# Designing a minibinder against MraZ

The target was the transcriptional regulator MraZ from Aurantimonadaceae.

Target sequence: MDRFLSHFTHGVDTKGRISVPAAYRQVLASRGIRDLFTMRDLYLPVMNIGGSELMSHFESKMETLDPFSQEYQELAILAYGDGTYLKTDSEGRIVINDLIRDHTGITDKATFVGVGKMFQLWRPEDFEEKLAALRERQSQPRAAGTRSAGTAER

Starting binder sequence: DDRREYYRALQRLPERYPEAVQDGEPDEEKFDEVFDEAFGEEEAAKYSSSARRVLFLYLAIMIGMMN

Every structure and every effect on binding described here was computed rather than measured.

## Helix 1 and the target loop around Y43

Carrying Y7K, P14I and M62V, the binder was predicted to be far weaker than the starting design. In binder helix 1, Y7 had rested on target Y43, L44 and P45, and P14 on Y43; neither replacement held a contact. In helix 4, M62 had reached target F58 and M118, whereas the shorter valine only grazed N48 and M118. Lost nonpolar packing on both helices was the likely cost.

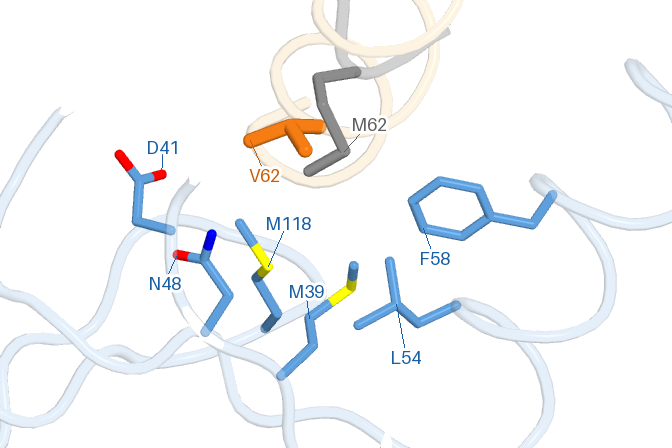
M62V, with the old side chain in gray, the new one in orange and target residues, including N48, F58 and M118, in blue. Dashes in these pictures mark polar contacts in a single prediction; only those that persist from model to model count as bonds in the text.

L10E with E15I, set against the starting design, gave far worse predicted binding. Binder L10 had packed against target Y43, and E15 had formed a salt bridge with target R137. Both contacts vanished, plausibly because a charge suits an aromatic face poorly and isoleucine cannot pair with arginine.

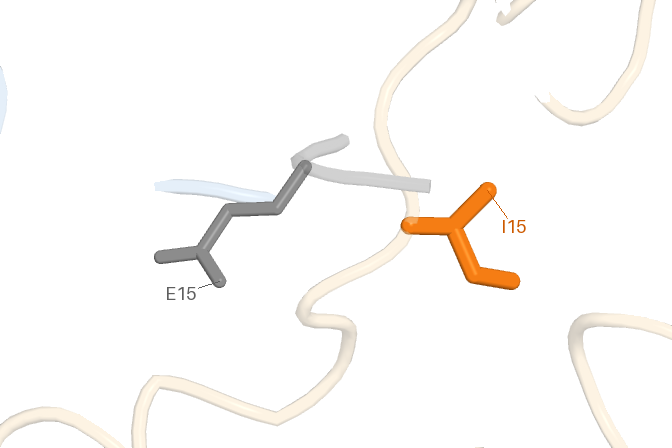
E15I, with the old binder laid onto the new pose and no target residue near enough to draw.

In this binder, Q11L with L13F sharply reduced predicted binding. Q11 had touched target L44 and hydrogen-bonded to K130 and the Y43 backbone. Leucine, whose side chain cannot make such bonds, only brushed K130. The bulkier binder F13 also lost leucine's contact with target Y43.

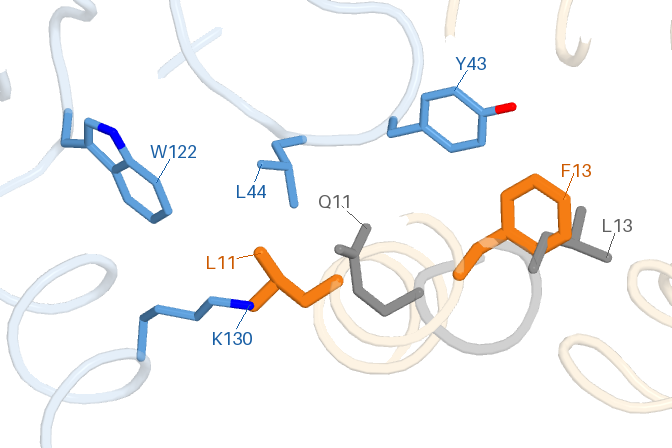
Q11L and L13F with target Y43, L44, W122 and K130.

With R8E, L13V and R53K, the binder was expected to be far weaker than the starting design. V13 still met target Y43, but the charge reversal at binder position 8 broke a salt bridge to target E129. On helix 4, K53 lay against target E71 without arginine's salt bridge. Poorer pairing with these acidic residues may explain the drop.

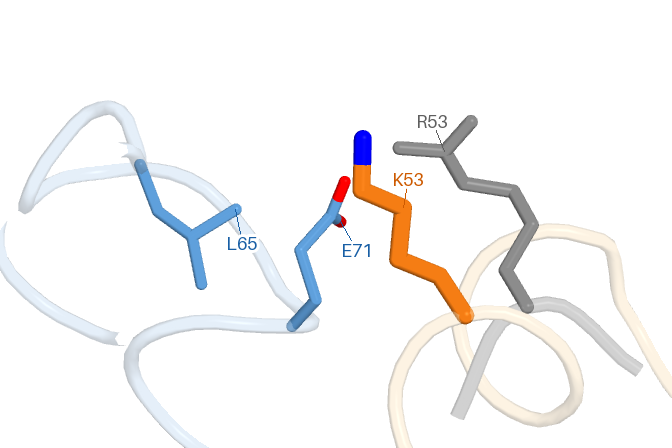
R53K with target L65 and E71.

R8E, L13T and S50T together came out far worse than the starting design in predicted binding. The original residues had paired with target E129, packed against Y43 and hydrogen-bonded to Q70, respectively. The variant could not be placed reliably on the target, so its new contacts were unknown. None of the mutations up to this point was kept.

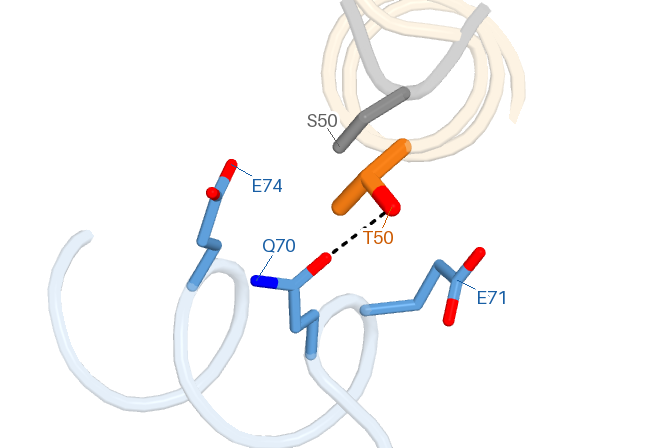
S50T with target Q70, E71 and E74.

## Helix 4, the nonpolar pocket and its rim

In this binder, P18V, S50T and Y58F boosted predicted binding, and all three were carried forward. Position 18 made no steady target contact before or after. T50 kept serine's hydrogen bond to target Q70 and added packing against it. Without the hydroxyl, binder F58 gave up hydrogen bonds to target D41 and N48, but stayed in the pocket lined by target L42, Y43, F58 and L78, trading contact with L75 for M39. This largely nonpolar site appeared to accept a plain ring, though no one mutation could be credited.

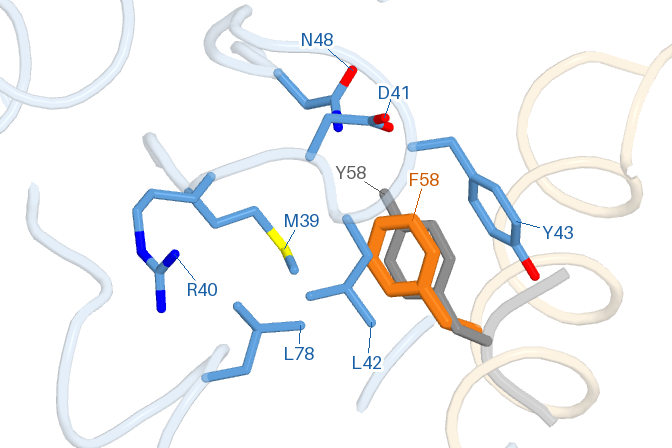
Y58F with target M39, D41, L42, Y43, N48 and L78.

Carrying L13F and I61F, the binder was predicted to be far weaker than the best design so far. Both phenylalanines kept the earlier contacts, and F61 also reached target L75. Elsewhere, binder F58 lost target M39, and binder M65 lost its backbone hydrogen bond to target H57. The larger rings may have disturbed the fit, but the contacts did not clearly explain so large a drop.

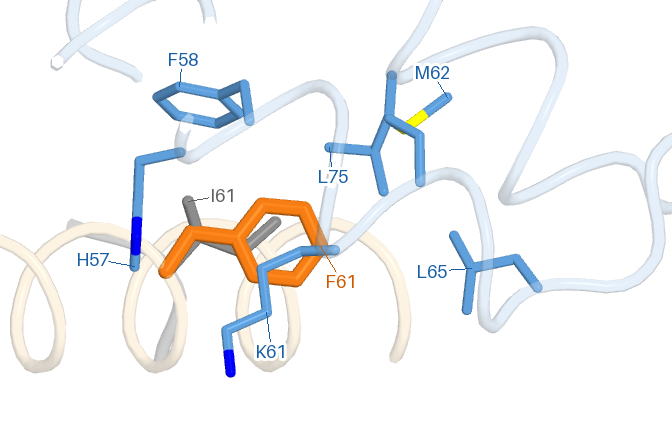
I61F with target H57, F58, K61 and L75.

For I61Q with G64H, predicted binding was far worse than for the best design so far. Binder I61 had packed against target F58 and K61, while G64 had only skimmed H57. No dependable pose emerged, so the idea that polar glutamine suited this packing site poorly remained a guess.

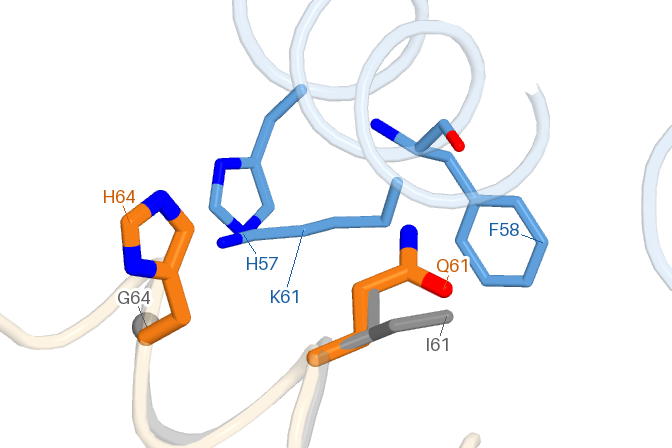
I61Q and G64H, laid onto the earlier design's pose, with target H57, F58 and K61.

P14E with G64E strengthened this binder's modelled binding, and both were kept. E14 preserved proline's contact with target Y43. E64 reached where glycine could not, lying against target H57 and forming a salt bridge with K61, although binder R53 lost its bridge to target E71. The new charge pair may have helped, as may replacing two residues that tend to destabilize helices.

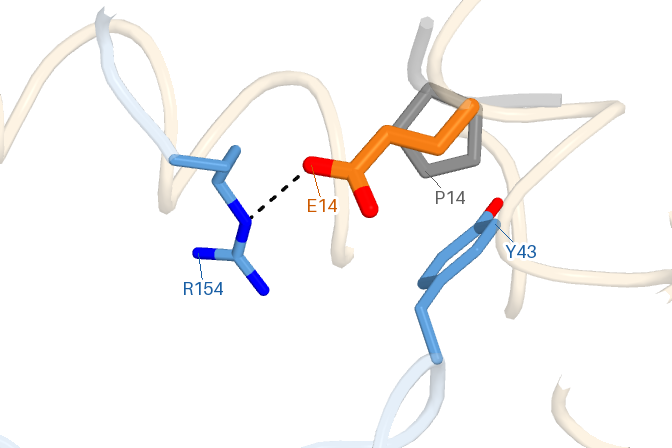
P14E with target Y43 and R154.

With L10I and V54G, the binder was expected to be far weaker than the best design so far. L10 had touched target Y43, and V54 had nestled against target E71, E74 and L75. Glycine offers no side chain for packing and could loosen helix 4, but the pose was too uncertain to confirm that reading.

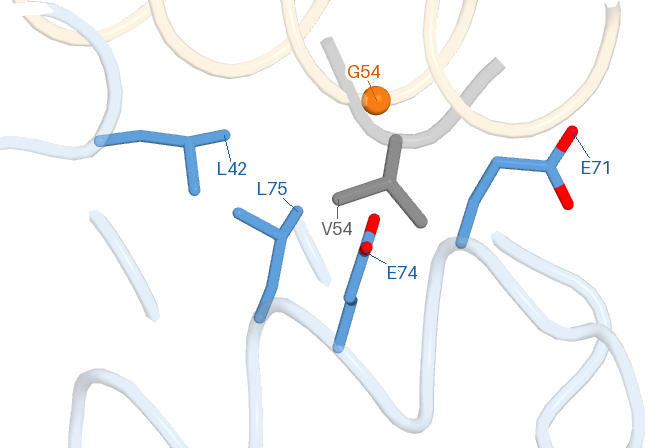
V54G with target L42, E71, E74 and L75.

S49D with A60L, compared with the best design so far, gave better predicted binding, and both were carried forward. Neither helix 4 position made steady contact with the target before or after, so any benefit was presumably indirect. Binder Q11 regained a hydrogen bond to the target Y43 backbone and R53 its salt bridge to target E71, while binder R3 and R4 lost links to target D102 and D126. These mixed changes offered no clear explanation.

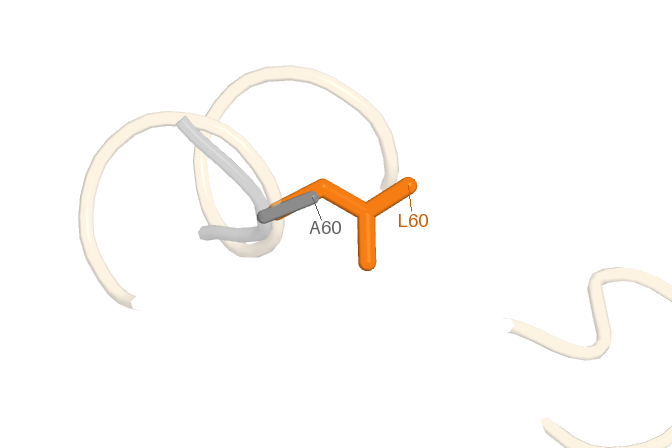
A60L, with no target residue near enough to draw.

## Where helices 1 and 4 flank target L42 and Y43

In this binder, R3N, Q11W and F58M greatly reduced predicted binding. N3 lost arginine's hydrogen bond to the target H103 backbone, and W11 exchanged glutamine's hydrogen bonds for packing against target K130 and A133. Binder M58 stayed in the pocket and touched target L75, but no longer D41, Y43 or L78. A flexible chain probably filled this space less well than a ring.

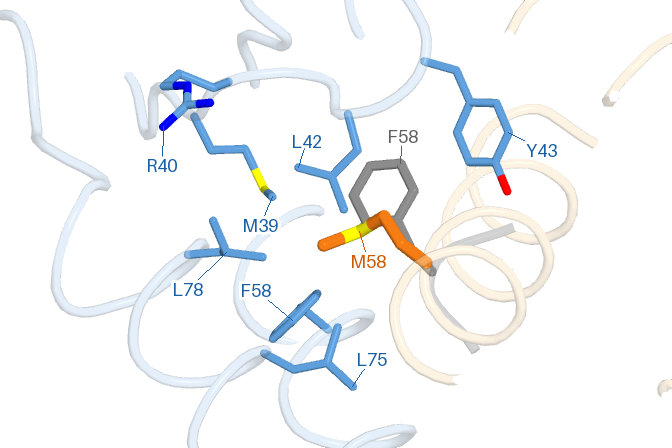
Binder F58M with target M39, L42, Y43, F58, L75 and L78.

Carrying Y7L and V54Y, the binder was predicted to be far weaker than the best design so far. L7 retained only target P45. The pose shifted, with Y54 leaving valine's site for the pocket around target M39, L42, F58 and L78, and binder Q11 losing its hydrogen bonds. Tyrosine was perhaps too large for the original site, gaining contacts at the expense of helix 1.

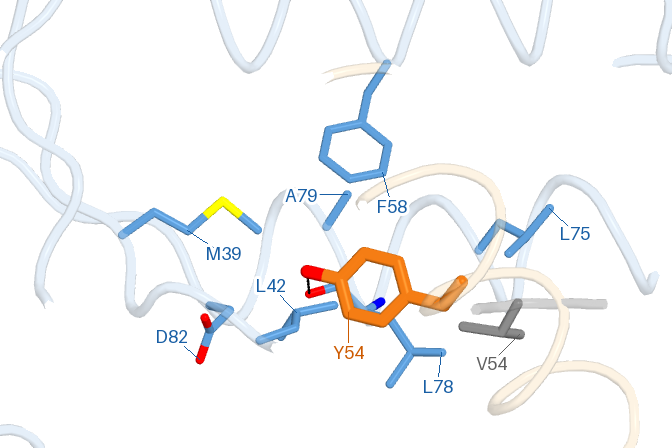
V54Y with target M39, L42, F58, L78 and A79.

R4H, E14L and F58N, set against the best design so far, gave far worse computed binding. Position 4 only grazed target E129 either way, and L14 lost contact with target Y43. Binder N58 touched only target L42, suggesting that a small polar side chain left much of the nonpolar pocket empty.

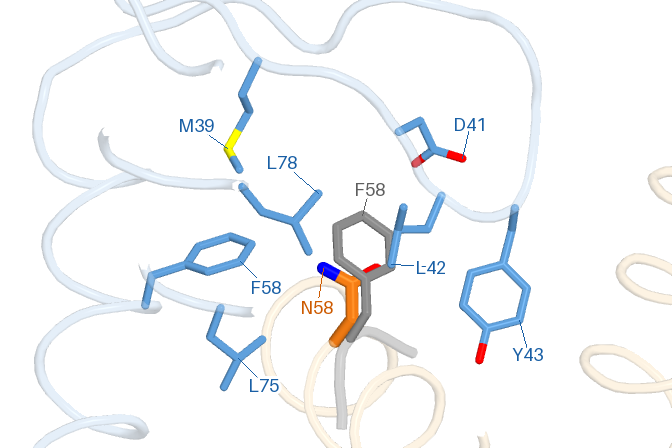
Binder F58N with target M39, L42, Y43, F58 and L78.

## The start of helix 4 and target Q70

R4D, L13E and T50V sharply lowered this binder's predicted affinity. D4 lost a marginal contact with target E129, and E13 scarcely reached target Y43, where leucine had packed. V50 touched both target Q70 and E71. The new acids were plausible culprits, one near target D126 and E129 and the other beside an aromatic ring, but their effects were not separated.

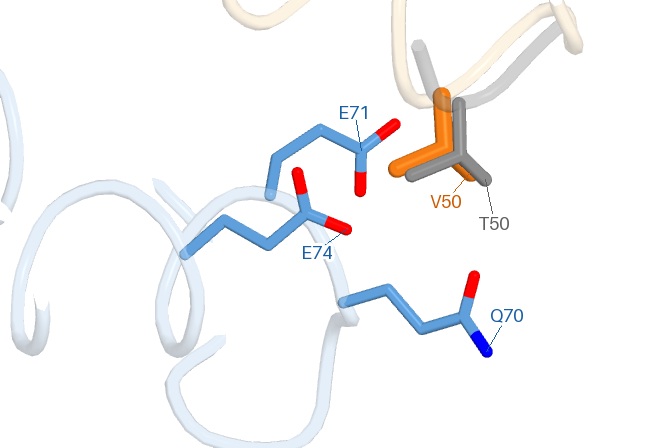
T50V with target Q70, E71 and E74.

With T50P and M66K, the binder was expected to be weaker than the best design so far. P50 still met target Q70 and added E71. At the other end of helix 4, K66 lost methionine's packing against target V115 and M118, a nonpolar patch likely to suit a charged side chain poorly.

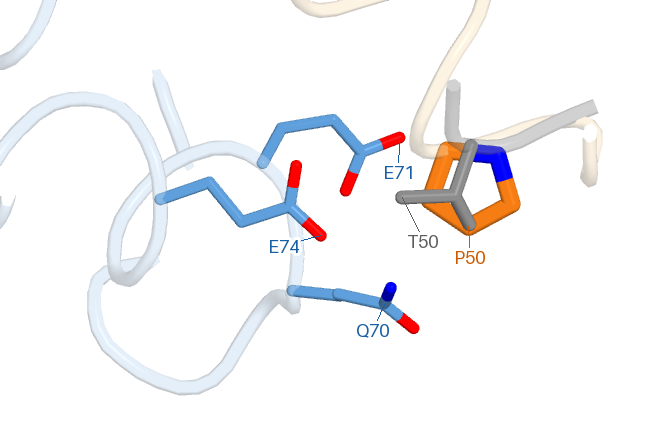
T50P with target Q70, E71 and E74.

## The pocket and the adjoining loop

For F58I with N67Q, predicted binding was far worse than for the best design so far. The binder's last residue only brushed target K117 in either form. I58 kept target L42, Y43 and L78 but lost M39, D41 and F58. Being nonpolar was apparently not enough here without the reach of a ring.

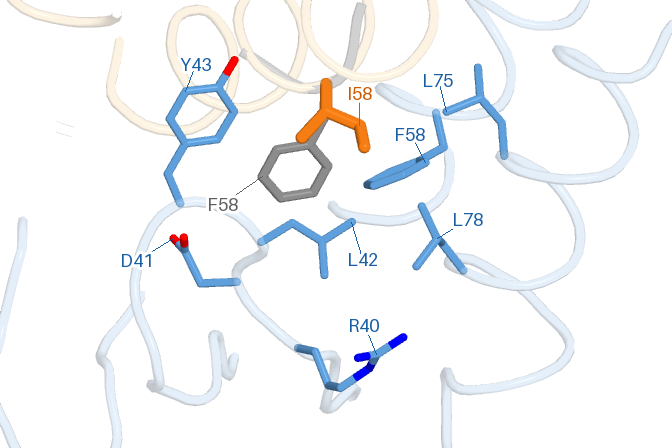
Binder F58I with target D41, L42, Y43, F58 and L78.

In this binder, Y7L with L55F greatly reduced modelled binding. F55 reproduced leucine's contacts with target L42 and Y43, but L7 made only glancing contact with Y43 and P45. Binder R3 and Q11 also lost hydrogen bonds. As in the other variants at position 7, the broad tyrosine ring seemed to matter for seating helix 1.

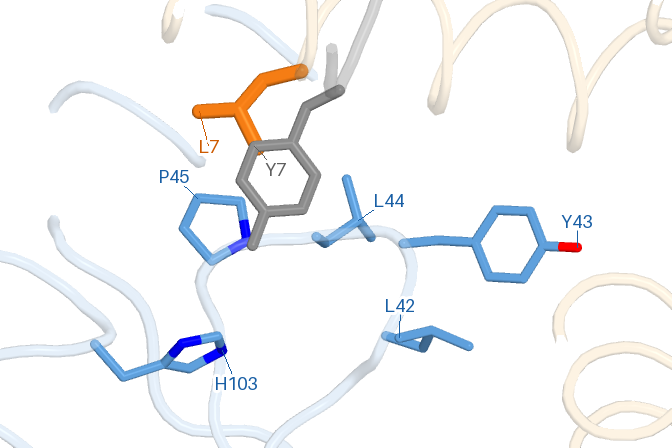
Y7L with target Y43, L44, P45 and H103.

Carrying Q11D and F58Y, the binder was predicted to bind about as well as the best design so far, and the pair was not kept. D11 replaced glutamine's contacts with a salt bridge to target K130. Y58 recovered hydrogen bonds to target D41 and N48 but lost M39. Each mutation may have been neutral, or their effects may have cancelled.

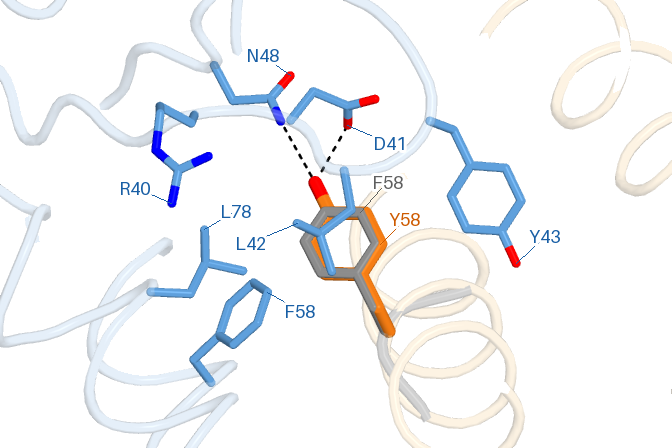
Binder F58Y with target D41, L42, Y43, N48, F58 and L78.

## The whole interface

The best design overall carried P14E, P18V, S49D, S50T, Y58F, A60L and G64E. It was predicted to bind far better than the starting design, with a confidently modelled interface.

Final binder sequence: DDRREYYRALQRLEERYVEAVQDGEPDEEKFDEVFDEAFGEEEAAKYSDTARRVLFLFLLIMIEMMN

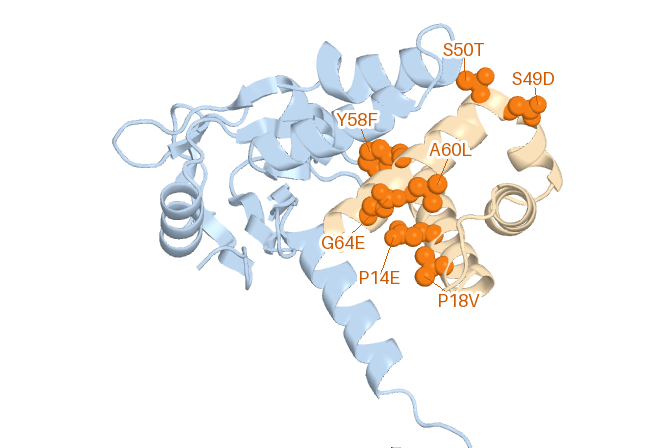
The final complex, with the target in pale blue, the binder in pale orange and side chains that differ from the start as orange spheres.

Because mutations always came in groups, preferences at single positions were inferred. On helix 4, the predictions favored phenylalanine or tyrosine at binder position 58, filling the pocket of target L42, Y43, F58 and L78. Around it they favored compact nonpolar side chains at binder 54 and 61, and methionines at 62 and 66 against target M118. At the rim, they favored binder R53 opposite target E71, E64 opposite target K61 and T50 beside target Q70.

On helix 1, the predictions favored covering the target Y43 loop with tyrosine at binder 7 and leucines at 10 and 13, supported by a polar residue at 11 able to pair with target K130 and by glutamates at 14 and 15. They disfavored variants that removed the ring at binder 7 or 58, put glycine or a bulky ring at 54, or introduced charge at the nonpolar contacts made by 10, 13 and 66.